Client: My target is a bacterial dTTP/UTP pyrophosphatase. The site spans helices, loops and an exposed strand.

Target sequence: MNIKNLLMEYDVILASASPRRKELMQLICPSFRVIPADCGEAVPEALSARDVPGYLSYQKCECISQVYQKAVVIGCDTVVTTADGEILGKPKDEEDAKRMLRLLSGRVHTVDTGVSVSHNGHIETFTETTKVWFKELTDEEIDDYVATGEPMDKAGAYGIQGEGTLLVEKIEGDFFNVVGLPVSKLAAKLHEMLD

Starting minibinder: MSEILKTLHKKFKNSRGEEVDVELEEEDGEFKVTVRYPDREAEGIITENEDGSLNVVIDNLSDFSLEVMAAVMELIMKYREEKEKEKEKQ

In silico complex, binder last:
């Protein structure tokens, strides 16, 4: 059974307010609810950067699945990590966005998205990693991109779609992962769990 | 040559008003993606892993917008469905 028809038989909840994740989810699931997770759990200090997105996706998924126990619940979390191991969040202001873009310029970084899926009291979690290479950026290119406003709601101060496409030399891995939700692997996981 | 080749197309008008044709051609577990614009075309390689994850190698992303990649995903899902139907008939 194709994934779209399969998911029509379930109450599917995306536990994320991200407009990009909602858009990507629509590619595989025509009908779902958005119920953002409001879980205030601290990240354990000993947890490595690579394990953070899986951990947080699990907490978001678990939080919603405890209320909606018959639903298929999808939790998600994304981190951008520089070559030197620094985790980049959303920029605080335009100067912070420029700082982040200078850190990424001419180097490889990783985008790691943790995804957790709940069904019938069982939660499965995976993390998808994509390597992203930035072009060598001039100060003018950085200033021009920041002036678009695109950076301000994105980890690492860029989006691979839109104007941010011009910053990226190449990727290795899942394109959708960089946008915010690795829908190809998610679709396969859902098919495995539900069919 | 007796090779059976799977080729799928999605045609749409993008947000810039251009007529775009996305072609997905499968051979030996690889997808060759060809994106045709009115005045140019671009190519990419996608490998599907056993767990359903994708490995996309694209050296120039300006021709592989989110609209194009959404079309690519739609074609991959259609390919998965057709492959499953063929197994059921055997």

Consultant: All structures and outcomes here are computed, not measured. Initially, binder Leu54 and Val56 form backbone hydrogen bonds with target Asp174 and Gly173. On the binder's helix, Met69 and Met73 cover a hydrophobic patch around target Phe176. Each variant modifies the incumbent, the best binder so far, and is compared with it.

Client: Would ordering aspartate 51 to leucine with arginine 80 to leucine give me a better binder?

Consultant: No, a far worse one is predicted, with no reliable placement on the target. In the incumbent, loop residue Asp51 forms a salt bridge with target Lys185, and helical Arg80 hydrogen-bonds to target Ser184. Leucine can do neither, so either loss could matter.

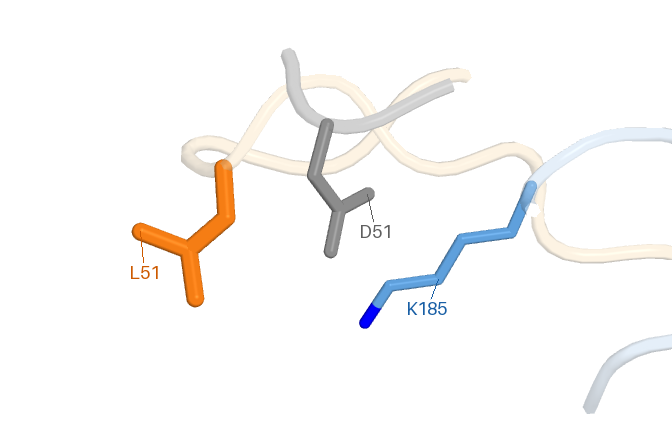
Aspartate 51 to leucine, overlaid on the incumbent's pose near target Lys185, with the old side chain gray, the new orange and the target blue. Each close-up shows one of several predicted models, with close polar atoms joined by dashes; the text counts only contacts that most of the models share.

Client: Is binding stronger or weaker with valine 57 to isoleucine and arginine 80 to glutamine?

Consultant: Weaker, by prediction. On the binder's pairing strand, position 57 only grazes the target either way. The shorter, neutral Gln80 loses the hydrogen bond to target Ser184, which seems the likelier cause.

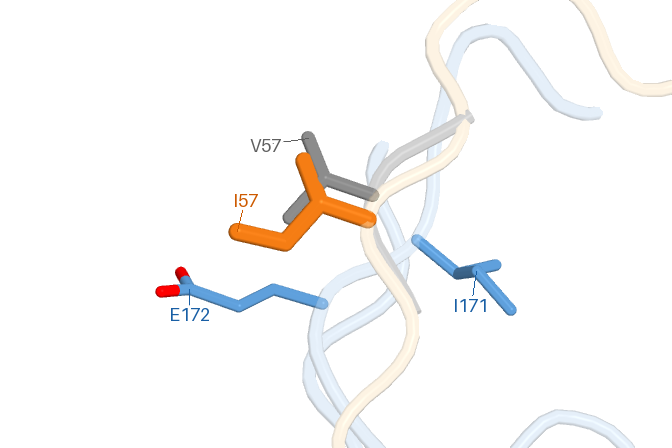
Valine 57 to isoleucine, beside target Ile171 and Glu172.

Client: Is isoleucine 58 to glutamine with phenylalanine 64 to arginine worth synthesizing for tighter binding?

Consultant: No, it is expected to bind far worse, and its position is uncertain. Binder Ile58 originally brushes the target strand around Ile171, and loop residue Phe64 brushes target Phe175. Polar replacements may suit these greasy surroundings poorly.

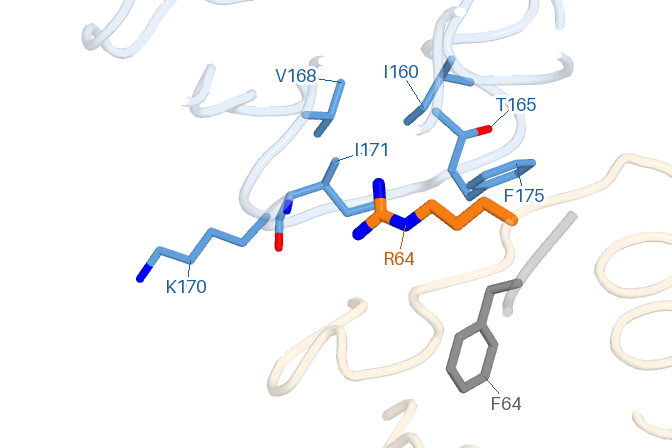
Phenylalanine 64 to arginine, overlaid on the incumbent's pose near target Ile160, Ile171 and Phe175.

Client: Would isoleucine 58 to arginine with aspartate 59 to asparagine improve my binder?

Consultant: No, predicted binding is worse. Both positions lose their light contact around target Glu169 and Lys170, and binder Arg80 loses its bond to target Ser184, suggesting a shift across the interface.

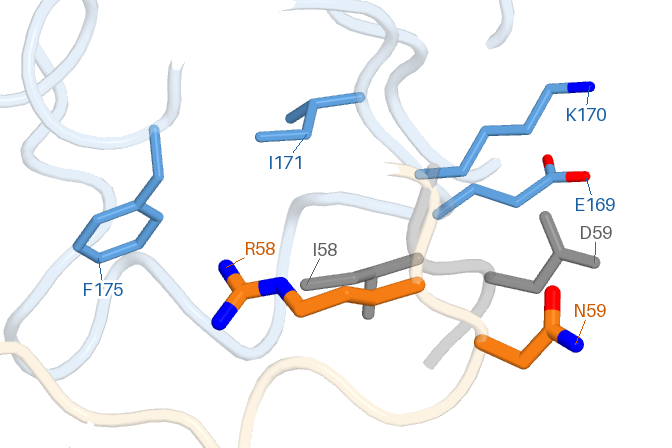
Isoleucine 58 to arginine and aspartate 59 to asparagine, near target Glu169, Lys170 and Ile171.

Client: Stronger or weaker: leucine 54 to glutamine, leucine 61 to isoleucine, methionine 69 to valine and glutamate 81 to asparagine?

Consultant: Much weaker in the model, with no dependable complex. In the incumbent, Leu54 rests against target Ser184, Leu61 against target Ile160 and Val168, and Met69 against target Phe175 and Phe176, while Glu81 hydrogen-bonds to target Asn2. Valine may be too short to reach those rings, but no replacement is isolated.

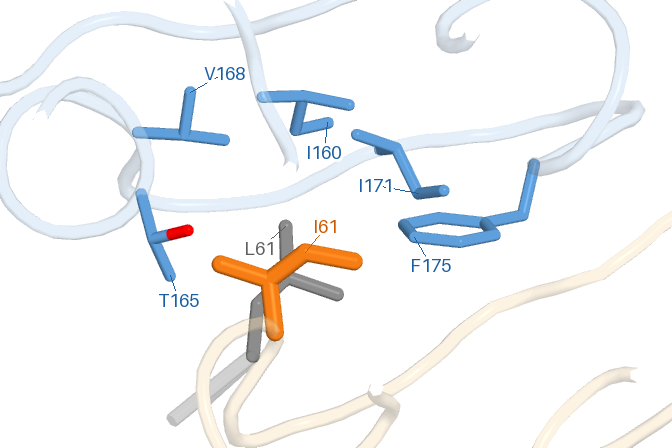
Leucine 61 to isoleucine, among target Ile160, Val168 and Ile171.

Client: Should I synthesize leucine 61 to tyrosine, leucine 66 to histidine, methionine 69 to threonine and alanine 70 to methionine together?

Consultant: No, computed binding is far worse, and no convincing arrangement emerges. All four positions normally touch the target, including Leu66 at target Gln161 and Ala70 at target Leu27. Tyrosine might crowd its pocket, or histidine and threonine might weaken hydrophobic packing.

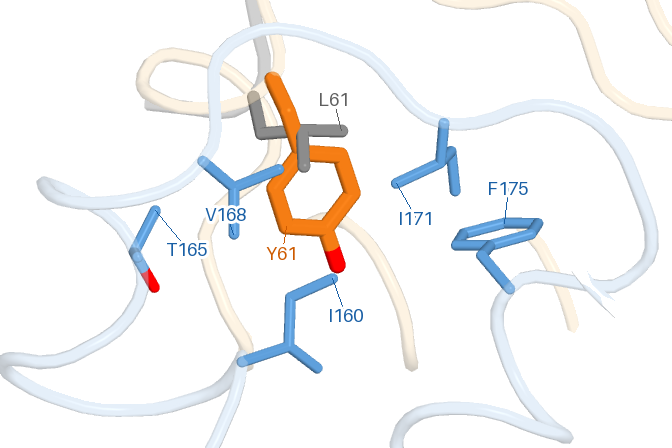
Leucine 61 to tyrosine, among target Ile160, Val168 and Phe175.

Client: Would ordering lysine 32 to glutamate give me a better binder?

Consultant: No, an equivalent one is predicted. Neither side chain at this strand position makes lasting target contact, which probably explains why reversing the charge matters little.

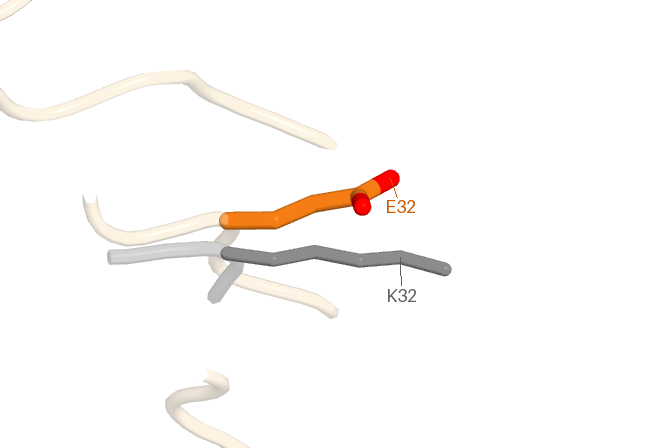
Lysine 32 to glutamate, with no target residue close enough to draw.

Client: Stronger or weaker for valine 57 to isoleucine alone?

Consultant: Neither; modelled binding is about equal. The larger side chain merely skims target Ile171 and Glu172. This points to arginine 80 to glutamine as the liability in the earlier pair. The starting design remains the incumbent.

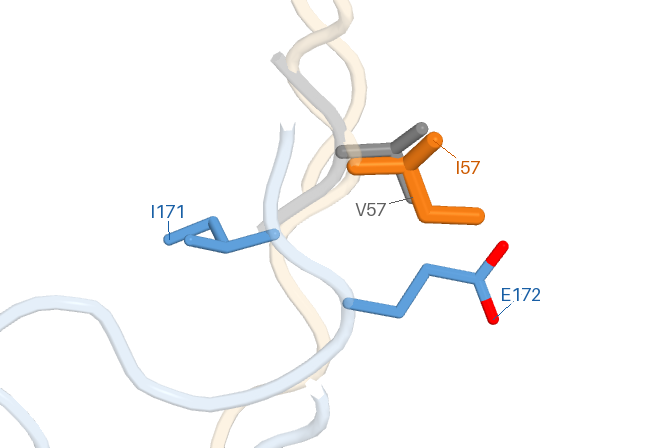
Valine 57 to isoleucine, near target Ile171 and Glu172.

Client: Is asparagine 55 to serine with serine 62 to lysine worth making?

Consultant: Yes, likely: predicted binding improves, and this becomes the incumbent. Binder Ser55 gives up asparagine's hydrogen bond to the backbone of target Gly173, while loop position 62 still grazes target Thr165. Nearby, binder Val57 now packs against target Lys170 and Glu172, and binder Ile58 against target Ile171, though binder Glu81 loosens from target Asn2. The strands may fit together more closely, but neither replacement earns individual credit.

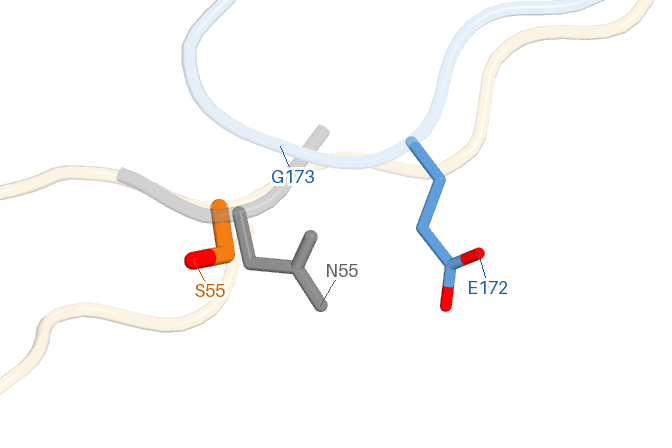
Asparagine 55 to serine, beside target Glu172 and Gly173.

Client: Would I get a better binder from aspartate 51 to arginine, serine 53 to threonine, isoleucine 58 to leucine and glutamate 81 to alanine?

Consultant: No, a far worse one is expected, without a trustworthy bound structure. Binder Asp51 and Ser53 normally lie against target Lys185, and arginine would turn a salt bridge into repulsion. Leu58 could also disturb packing on target Ile171, whereas binder Glu81 has little contact to lose.

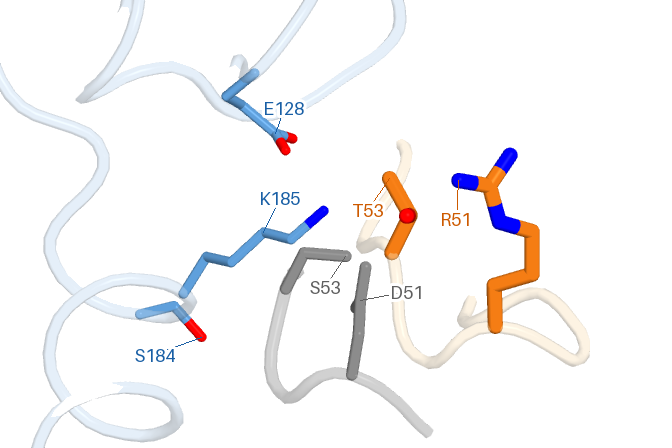
Serine 53 to threonine and aspartate 51 to arginine, near target Glu128, Ser184 and Lys185.

Client: Which word fits alanine 70 to methionine alone: stronger or weaker?

Consultant: Stronger, by prediction, so it joins the incumbent. The longer side chain keeps contact with target Leu27 and reaches Glu23 on the same target helix. Binder Ile58, Met73 and Met77 gain packing on target Phe175, Leu27 and Ile28 respectively, although binder Val56 loses packing on target Ile171. Methionine plausibly fills space that alanine leaves empty, so the earlier variant containing it probably suffers from its other replacements.

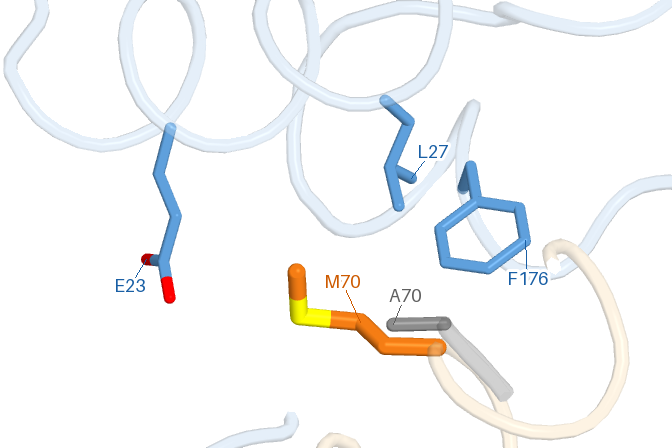
Alanine 70 to methionine, near target Glu23, Leu27 and Phe176.

Client: Is valine 56 to tyrosine with valine 57 to isoleucine worth synthesizing?

Consultant: No, it is predicted to bind worse. Binder Tyr56 keeps its backbone bond and adds packing on target Asp174, Phe175 and Phe176. However, binder Ile57 loses target Lys170 and Glu172, and binder Ile58 loses target Phe175. The bulky ring may displace the neighboring stretch of strand.

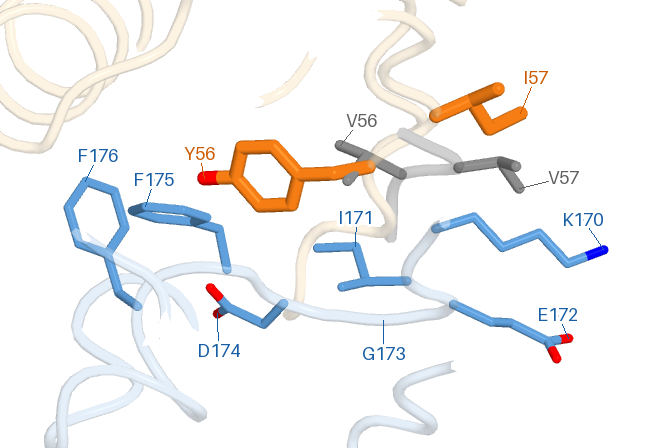
Valine 56 to tyrosine and valine 57 to isoleucine, along target Lys170 through Phe176.

Client: Would leucine 61 to glutamine, methionine 69 to leucine, methionine 70 to isoleucine and methionine 77 to phenylalanine beat the incumbent?

Consultant: No, computed binding is far worse, and the placement is unresolved. Glutamine would put a polar group against target Val168. The flexible methionines, including Met77 against target Lys4, Leu27 and Ile28, give way to branched or aromatic shapes that may fit less readily.

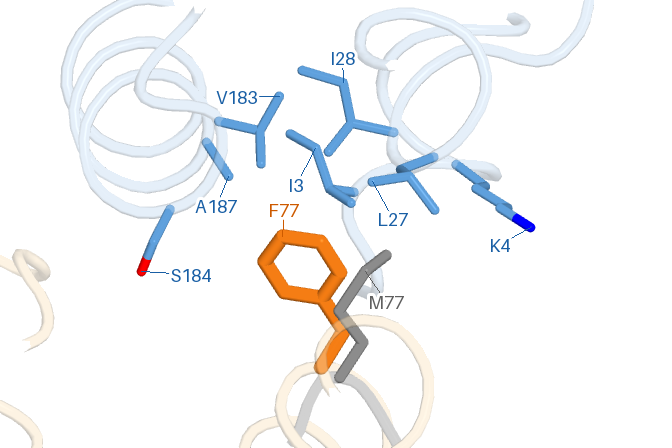
Methionine 77 to phenylalanine, near target Lys4, Leu27 and Ile28.

Client: Stronger or weaker with glycine 44 to phenylalanine, valine 56 to alanine, leucine 61 to isoleucine and serine 65 to proline?

Consultant: Stronger in the model, and all four carry forward. Where binder Leu61 packs only on target Val168, Ile61 also reaches target Ile160, Thr165 and Ile171. Binder Ala56 retains the backbone bond to target Gly173, though binder Ile58 loses target Phe175. Binder Phe44 and Pro65 make no persistent target contact, so contacts cannot explain any contribution from them. Isoleucine may fit the pocket better, but it also appears in a far worse variant and is never tested alone.

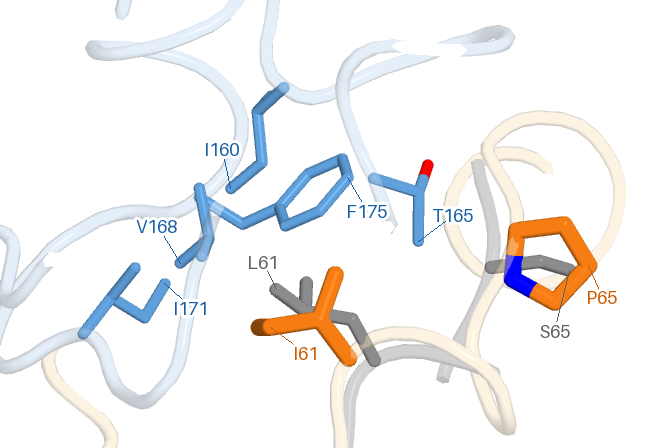
Leucine 61 to isoleucine and serine 65 to proline, near target Ile160, Thr165, Val168 and Ile171.

Client: Is it worth making valine 57 to isoleucine, aspartate 59 to asparagine, phenylalanine 64 to tyrosine and glutamate 74 to aspartate?

Consultant: Probably not; predicted binding looks unchanged, so the incumbent stays. Binder positions 57 and 59 still lean on target Lys170, while positions 64 and 74 still skim target Phe175 and Leu27 respectively. These conservative replacements apparently preserve the fit.

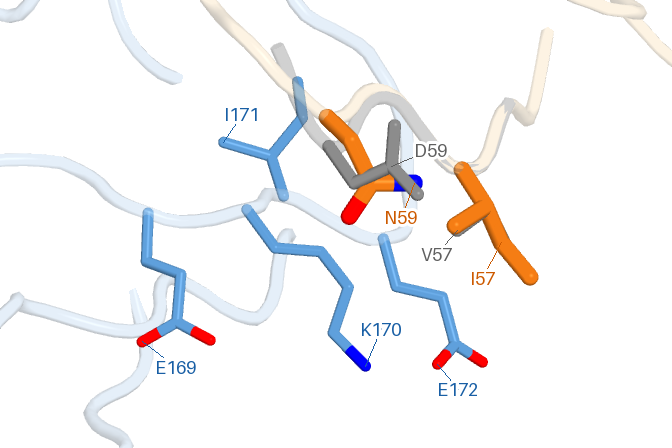
Valine 57 to isoleucine and aspartate 59 to asparagine, near target Lys170 and Glu172.

Client: Which design is best overall?

Consultant: The one carrying Phe44, Ser55, Ala56, Ile61, Lys62, Pro65 and Met70. It is predicted to bind far better than the start, with a confidently modelled interface.

Final sequence: MSEILKTLHKKFKNSRGEEVDVELEEEDGEFKVTVRYPDREAEFIITENEDGSLSAVIDNIKDFPLEVMMAVMELIMKYREEKEKEKEKQ

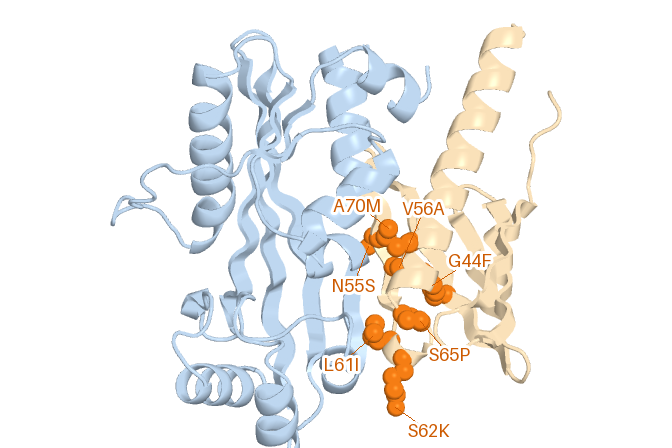
The final complex, with the target pale blue, the binder pale orange and side chains that differ from the start as orange spheres.

Client: What does this target want from a binder?

Consultant: The predictions favor a strand whose positions 56 and 58 pair with the backbone of target Gly173 and Ile171, with a small side chain at 56 and branched hydrophobics at 57 and 58. They favor an aliphatic residue at binder position 61, in the pocket around target Val168, and flexible methionines at 69, 70, 73 and 77 across target Phe175, Phe176, Leu27 and Ile28. They also favor keeping binder Asp51 opposite target Lys185, and binder Arg80 within reach of target Ser184.

Variants fare worse with polar residues at binder positions 58 or 61, a bulky ring at 56, branched substitutes for Met69, or the loss of Asp51 or Arg80. Only Met70's benefit is isolated, so the other preferences remain inferences from grouped replacements and modelled contacts.